# Mutating a minibinder against Ribonuclease 3

The target is Ribonuclease 3 from an unclassified candidate division NC10 organism, possibly just one domain of the protein.

Target sequence: MPQRHLPCAGARIQFPTSRKAGHVERSEPRSDSFDGILAAFQESLAYTFQDPSLLTLALSVLRPPLTPEAAAARQRLEFLGDAAWGLAVAEAVFQIWPQATAGDLTRFRSSWCSTPGLAQIARQIGFPAPEGPGPPLPSEWLLAELPAASSREESKGERPGPSDRVLAELLEAVLGAMVEDGGLDAVRALARRLITQHRIATAPPVDPKSALQMLVQARYGTLPSYRLLGRRGPPHQPIFRVVVRVNGEGIEVQTEAEGSTRQAAEQAAARLALERLNEGAP

Starting binder sequence: MTPEEEIIRLKRMINELVEKRQKLWAMYWQSPDRDPAIIEEIREINREIRRLEDRLEEVQDELAQ

Structure prediction before any mutation:
């Protein structure tokens, strides 16, 4: 029997209330700000937690190591979130770009599941992890009894914001908490929403010729060239054969493809050229 | 405006609001006062983003017909 209603293993996850013992109620505005932060964050996820303790456990990565039990429980959420995100992104790109090759889909998923990709996504969602120094959340929200060991790793004379690794782990933990709280559908919806609304800068184009032009211009300052090699087959089912050439700094890529129209053949050749250029990328 | 043009415009508007929200979060965390009015402005931005996302889905559904 699953123990979904229990807090994670051995950790008592309970934020102190602003009304603890009534003796310090003079700090009332801090309680309202904390609830507002959680509300704003859940709105940016388009998800409201049924069990808020899952969200607070997930967000505790911003503090030094918790108790061994709490740290293990959070790492289990990260494990779950990593798997769920990989599936959700794969499903989304498969459905959104039906003309994309498996290679294109794999490159996109790899990018969005990478540490830098997850960190960028966390910043776009608006995780409470500012760029500046200092803790992003009140200490009572992050189980204040835990030490702030992250400053030790960053003590080389600078106070940078959260590393990409910290943001990626934070996002994975939150995604895992969403799965544990309400199932996979919320993670699927989040992935699809982010991909469809933000994809102009980071998504593979559905048009391989345009994608190849952008890549070649960016890397080499040149343009791909296409040439019709021939036309063959029966008159009612002609087959066009084209080649595309890409020349650059020490790079010479040439691919051929066929199609039922010249345009279809050019798109196919461009797709193959993209695959070759991405395989050889440093 | 064509549906394709409206989709591009909606995505641009959403991206601009996301950037504004990121700046407001940075302002909130760097401020010594931790002004709750900044959080409320962020929440208004969240509501507007959601409204634009709903409109974007509507236009995308119309285009799919």
């Amino acid at each position: 029997m699953p123990q979904r209603h229990l807090p994670c293993a051995g950790a008592r996850i309970q934020f102190p209330t602003s009304r603890k013992a009534g003796h310090v109620e003079r700090s009332e505005p801090r309680s309202d700000s904390f609830d507002g932060i959680l509300a704003a964050f859940q709105e940016s996820l388009a998800y409201t937690f049924q069990d808020p303790s899952l969200l607070t456990l997930a967000l505790s990565v911003l503090r030094p190591p918790l108790t061994p039990e709490a740290a293990a429980a959070r790492q289990r959420l990260e494990f779950l979130g990593d798997a769920a995100w990989g599936l959700a992104v794969a499903e989304a790109v498969f459905q959104i770009w039906p003309q994309a090759t498996a290679g294109d889909l794999t490159r996109f998923r790899s990018s969005w599941c990478s540490t830098p990709g997850l960190a960028q996504i966390a910043r776009q969602i608006g995780f409470p992890a500012p760029e500046g120094p200092g803790p992003p959340l009140p200490s009572e929200w992050l189980l204040a009894e835990l030490p702030a060991a992250s400053s030790r790793e960053e003590s080389k004379g600078e106070r940078p914001g959260p590393s990409d690794r910290v943001l990626a782990e934070l996002l994975e933990a939150v995604l895992g908490a969403m799965v544990e709280d309400g199932g996979l559908d919320a993670v699927r919806a989040l992935a699809r929403r982010l991909i469809t609304q933000h994809r102009i800068a980071t998504a593979p184009p559905v048009d391989p010729k345009s994608a190849l032009q952008m890549l070649v211009q960016a890397r080499y300052g040149t343009l791909p060239s296409y040439r019709l090699l021939g036309r063959r087959g029966p008159p009612h089912q002609p087959i066009f054969r084209v080649v595309v050439r890409v020349n650059g700094e020490g790079i010479e890529v040439q691919t051929e493809a066929e199609g039922s129209t010249r345009q279809a053949a050019e798109q196919a050749a461009a797709r193959l050229a993209l695959e070759r250029l991405n395989e050889g990328a440093p | 405006m064509t549906p394709e043009e409206e989709i591009i415009r909606l995505k641009r508007m959403i991206n601009e609001l996301v950037e504004k929200r990121q700046k407001l979060w940075a302002m909130y965390w760097q401020s010594p006062d931790r002004d709750p009015a900044i959080i409320e402005e962020i929440r208004e931005i969240n509501r507007e983003i959601r409204r634009l996302e709903d409109r974007l889905e509507e236009v995308q559904d119309e285009l799919a017909q």

All structures and effects on binding described here come from computation, not from experiment.

## The first helix and the end of the second

Tyr28Asn makes a poorer predicted binder than the starting design. The tyrosine, on the binder's first helix, rests against target Ile37, whereas asparagine finds no lasting partner. The binder shifts and its Trp25 gains contacts with target Gly126 and Pro128, but these apparently cannot make up for removing a ring from a hydrophobic neighbor.

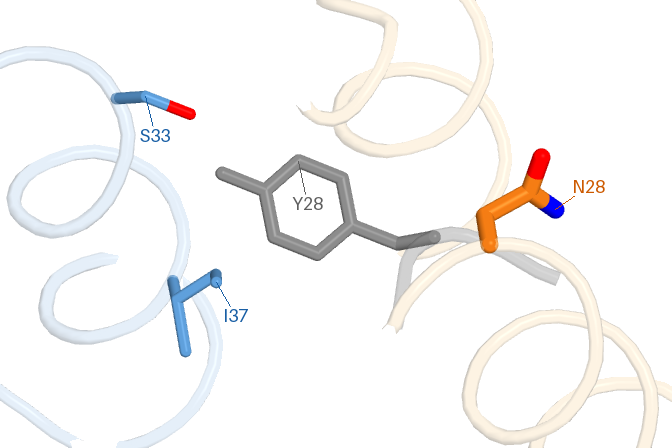
Tyr28Asn near target Ser33 and Ile37, with the old side chain gray, the new one orange and target residues blue. In every panel, a dashed line is a polar contact in that particular model; only those that persist from model to model count as bonds in the text.

With Val18Ile + Gln60Tyr, predicted binding is stronger, and this variant becomes the current lead. The binder repositions, and Ile18 only grazes target Gln124, which valine sat against. Near the end of the second helix, Tyr60 lies against target Thr196 and Arg199, where glutamine had no stable contact. That added surface is the likelier explanation, though neither mutation is tested alone.

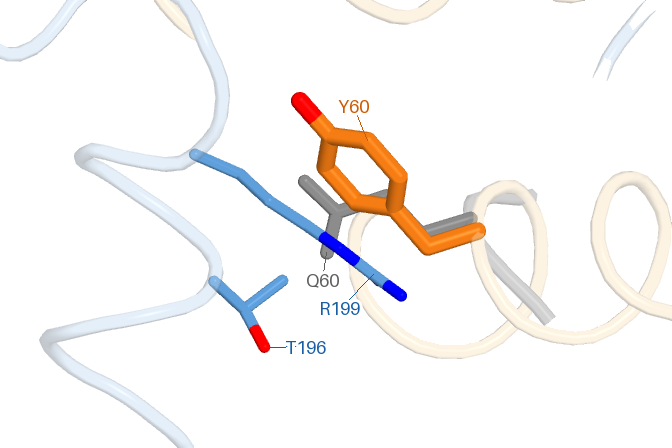
Gln60Tyr by target Thr196 and Arg199, with the old binder overlaid on the new pose.

## The connecting loop and its flanking helices

Arg34Gln + Ile42Phe is a far poorer predicted binder than the current lead, and no reliable bound arrangement emerges. Beforehand, the binder's loop residue Arg34 has no persistent contact and Ile42 only brushes target Ala40. Phenylalanine might crowd that spot, but the contacts do not establish a cause.

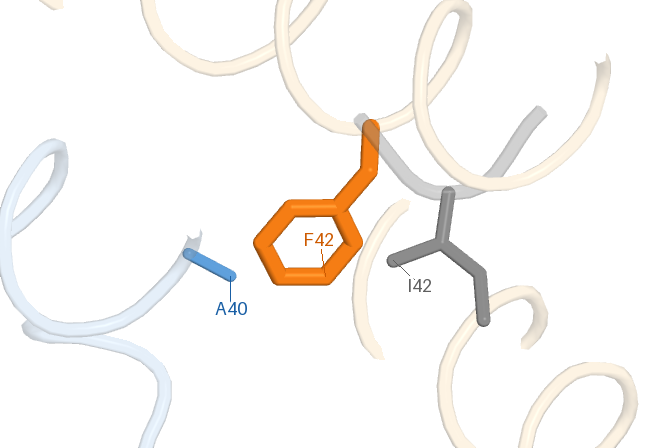
Ile42Phe next to target Ala40.

Predicted binding is essentially unchanged by Ile14Tyr + Ala26Pro, which is not kept. Two marginal first-helix contacts, with target Gln197 and Pro136, give way to a hydrogen bond from Tyr14 to target Gln124 and contact between Pro26 and target Pro135. As the binder moves, its Glu4 reaches target Val206 and its Lys11 trades the Gln197 backbone for Ile200, while its Leu56 leaves Gln197 and its Tyr60 leaves Thr196. Gains and losses seem to cancel.

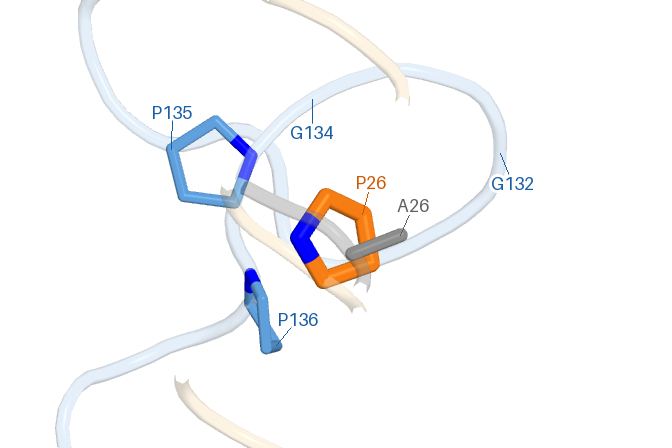
Ala26Pro beside target Gly132, Gly134, Pro135 and Pro136, with the old binder overlaid on the new pose.

Trp25Met + Arg43His makes predicted binding much weaker, leaving no trustworthy model of the complex. In the current lead, the binder's Trp25 spans target Ile37, Ala40, Pro135 and Pro136, while its Arg43 lies along Ala40 and Glu43 and forms a salt bridge with the latter. Methionine lacks the broad ring, and histidine is shorter than arginine and mostly uncharged. Either loss could be responsible.

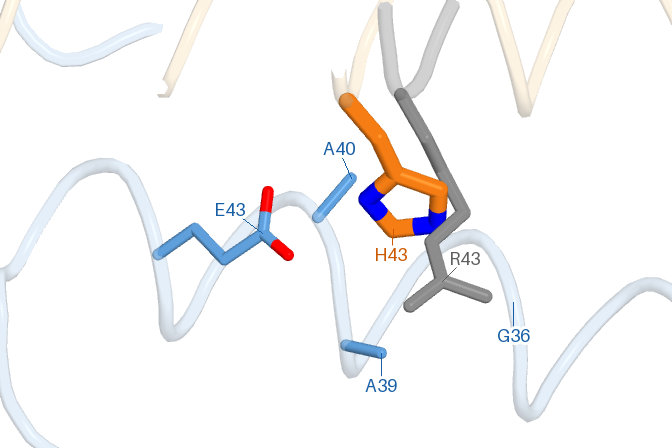
Arg43His facing target Gly36, Ala39, Ala40 and Glu43.

Ile39Val leaves predicted binding about the same, so the current lead keeps isoleucine. Both side chains, early in the second helix, touch target Gly36. The extra carbon of isoleucine appears dispensable there.

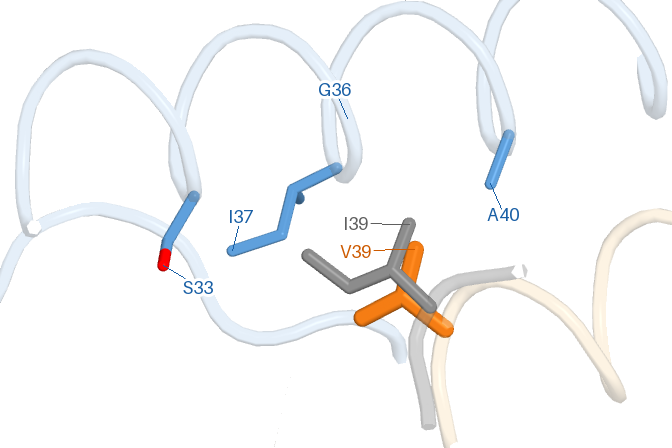
Ile39Val among target Ser33, Gly36, Ile37 and Ala40.

## Charged side chains along the helices

Arg21Met + Gln22Arg gives a much poorer predicted binder. On the first helix, Arg21 hydrogen bonds to the backbone of target Gln124 and Ile125, which methionine's side chain cannot do. Met21 settles against target Pro133, previously grazed by Gln22, and Arg22 meets target Glu131. The binder's Asn46 also gains a hydrogen bond to target Ser44. The missing backbone bonds plausibly outweigh all of this, although Gln22Arg may contribute.

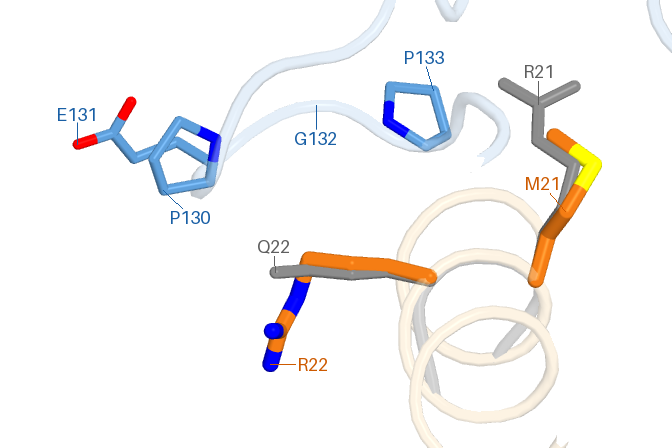
Arg21Met + Gln22Arg near target Pro130, Glu131, Gly132 and Pro133, with the old binder overlaid on the new pose.

Predicted binding is also far weaker for Arg43Asn + Glu53Lys, whose placement on the target is uncertain. Both second-helix mutations remove a salt bridge: binder Arg43 pairs with target Glu43, and binder Glu53 pairs with target Arg193 while hydrogen bonding to Gln197. Asparagine is short and neutral, and lysine would bring positive charge toward Arg193. Their effects cannot be separated here.

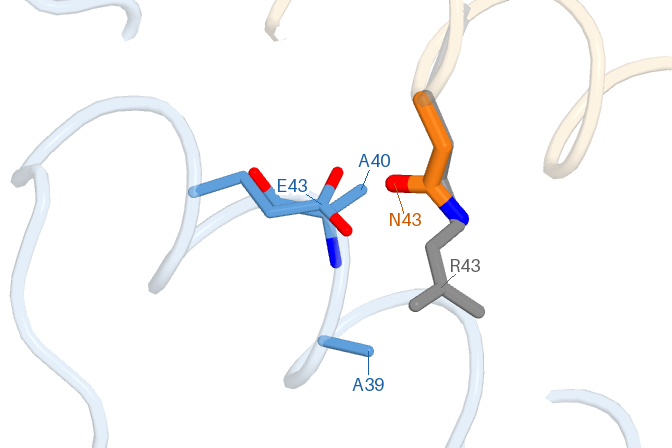
Arg43Asn near target Ala39, Ala40 and Glu43, with the variant overlaid on the earlier pose.

Arg21Tyr + Tyr60Gly is a much poorer predicted binder, with no dependable docking arrangement. It replaces the arginine that bonds to the target's Gln124 and Ile125 backbone and strips away the ring covering target Thr196 and Arg199. Glycine also tends to destabilize helices, so several explanations fit.

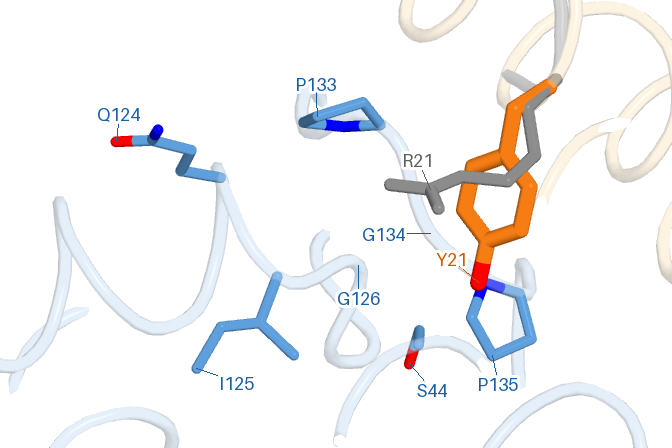
Arg21Tyr near target Ser44, Gln124 to Gly126 and Pro133 to Pro135, with the variant overlaid on the earlier pose.

## The edges of the interface

Glu5Met + Arg50Tyr yields weaker predicted binding. Binder position 5 has no consistent contact before or after. On the second helix, Tyr50 touches target Ala46 and removes a positive charge from beside target Arg193, which looks helpful on paper. The binder also shifts, and its Lys11 loses the hydrogen bond to the target's Gln197 backbone. These contacts do not clearly explain the decline.

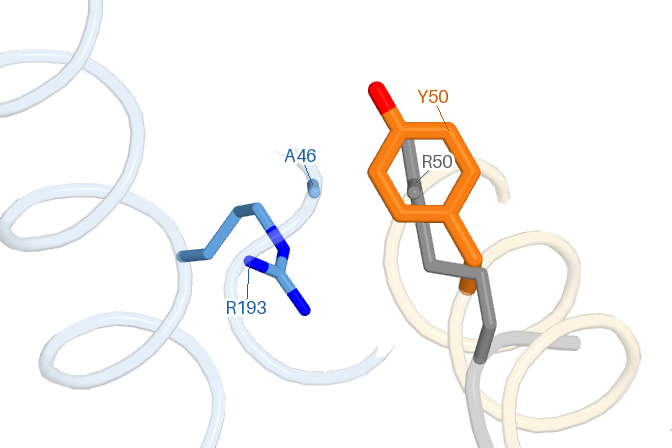
Arg50Tyr with target Ala46 and Arg193.

Arg12Leu + Leu63Tyr makes no real difference to predicted binding and is not carried forward. Binder Arg12 only skims target Pro282, and neither Leu12 nor either residue at position 63 engages the target consistently. A shift separates binder Lys11 from target Gln197 and binder Tyr60 from target Thr196, at no apparent net cost.

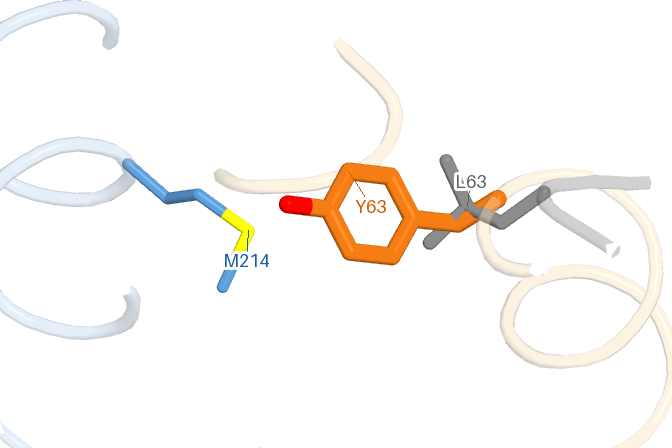
Leu63Tyr near target Met214, with the old binder overlaid on the new pose.

Glu5Asp + Arg50Lys is about as good a predicted binder as the current lead, which stays in place. Both swaps preserve charge. Lys50 no longer sits close to target Arg193, but neither new residue finds a partner. The binder moves and its Lys11 again loses the Gln197 backbone bond, suggesting that this loss alone does not explain the Glu5Met + Arg50Tyr result.

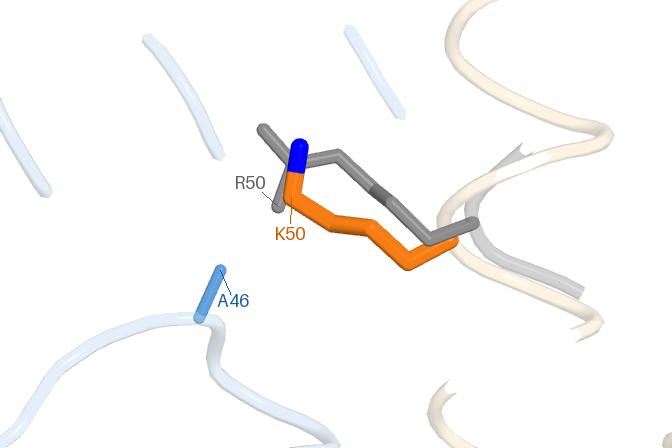
Arg50Lys near target Ala46.

## The target-facing side of the first helix

Arg21Tyr on its own makes predicted binding far weaker, and the model cannot place the binder reliably. This mutation is therefore enough to account for the Arg21Tyr + Tyr60Gly result, leaving the cost of glycine unknown. Arginine's long, flexible side chain can donate hydrogen bonds to the backbone carbonyls of target Gln124 and Ile125. Presumably neither tyrosine nor methionine can reproduce that arrangement.

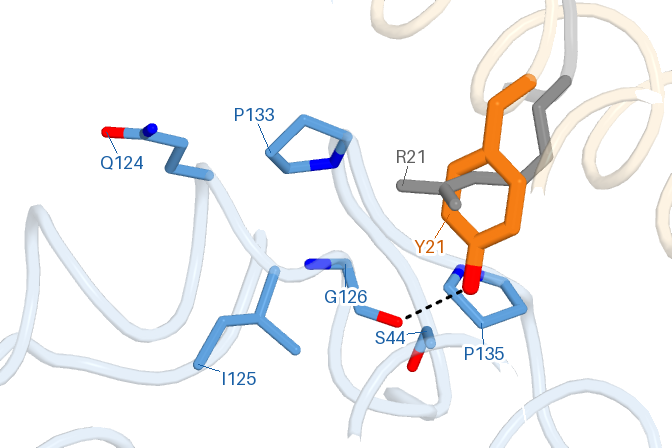
Arg21Tyr near target Ser44, Gln124, Ile125, Gly126, Pro133 and Pro135.

Lys11Glu + Tyr28Phe is a better predicted binder and takes over as the current lead. Lys11 hydrogen bonds to the backbone of target Gln197 and Arg199. In the shifted complex, Glu11 bonds instead to the backbone of Ile200 and Ala201, probably accepting from their NH groups, and leans on Ile200. Phe28 retains the contact with target Ile37, so the hydroxyl seems unnecessary. Binder Glu4 and Trp29 also reach target Ala218 and Pro128, respectively. The gain cannot be assigned to either mutation alone.

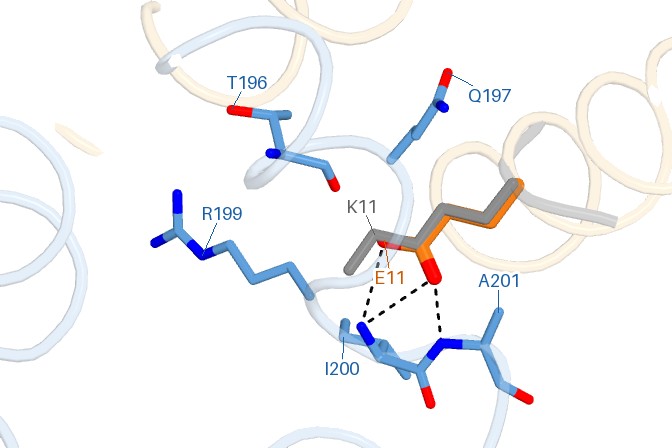
Lys11Glu by target Thr196, Gln197 and Arg199 to Ala201, with the old binder overlaid on the new pose.

## Salt bridges on the second helix

Arg43Phe produces a far poorer predicted binder, with no credible bound structure. Phenylalanine offers bulk but cannot replace arginine's salt bridge to target Glu43. Together with the histidine and asparagine variants, this single mutation suggests that the position needs both reach and positive charge.

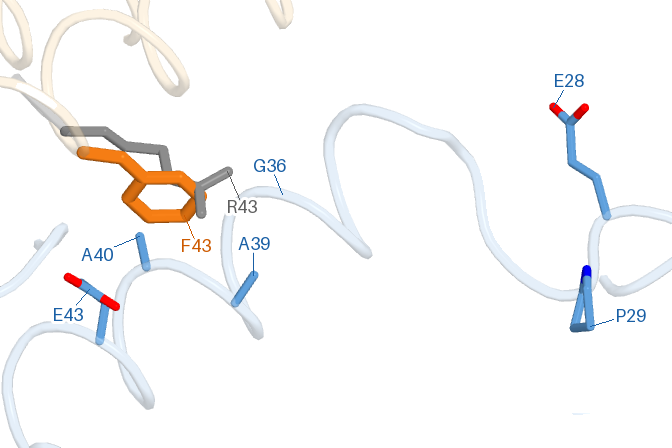
Arg43Phe near target Glu28, Pro29, Gly36, Ala39, Ala40 and Glu43.

Glu53Gln strengthens predicted binding and joins the current lead. Glutamine gives up the salt bridge to target Arg193 but still rests against that residue. It also hydrogen bonds to target Gln197, as Glu53 did in earlier designs but not in the preceding lead. Farther away, binder Glu4 gains contact with target Met214. A neutral amide, able to both donate and accept hydrogen bonds, may suit this spot better than a charge that is costly to pull out of water.

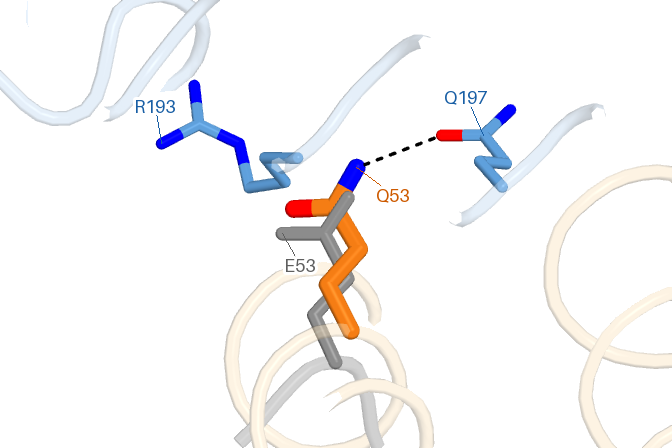
Glu53Gln with target Arg193 and Gln197.

## The whole interface

The best design overall carries Lys11Glu + Val18Ile + Tyr28Phe + Glu53Gln + Gln60Tyr. It is a far better predicted binder than the starting design, and its interface is modelled with confidence.

Final binder sequence: MTPEEEIIRLERMINELIEKRQKLWAMFWQSPDRDPAIIEEIREINREIRRLQDRLEEVYDELAQ

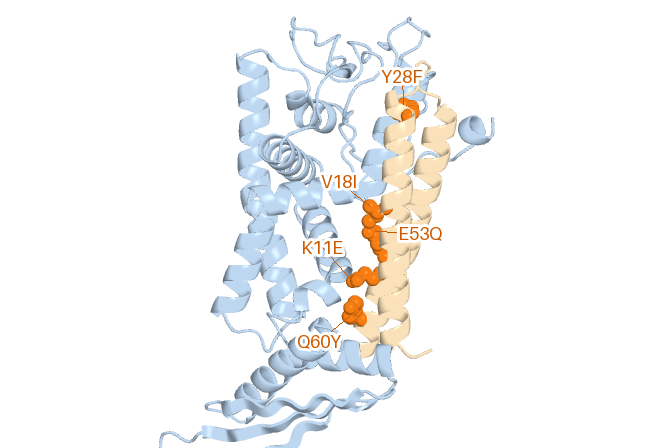
The final complex, with the target pale blue, the binder pale orange and side chains that differ from the start shown as orange spheres.

The predictions most clearly favor keeping two binder arginines: Arg21 for the backbone of target Gln124 and Ile125, and Arg43 for target Glu43. Every variant replacing either has much weaker predicted binding, so avoid aromatic, nonpolar or short polar substitutes there.

Around target Ile37, they favor an aromatic ring at binder position 28 over a small polar side chain. The binder's neighboring Trp25 and Trp29 also cover this patch, and its Asn46 hydrogen bonds to target Ala40 and Glu43, though none of these is tested alone. At binder position 39, isoleucine and valine both serve.

Along target Arg193 to Ile200, the predictions favor neutral glutamine at binder position 53. Glutamate at 11 and tyrosine at 60 also fit, with the caveat that each arrives alongside another mutation. Avoid judging a mutation by one appealing contact, since new interactions at the edges can bring no predicted gain, and even a salt bridge can be worth giving up.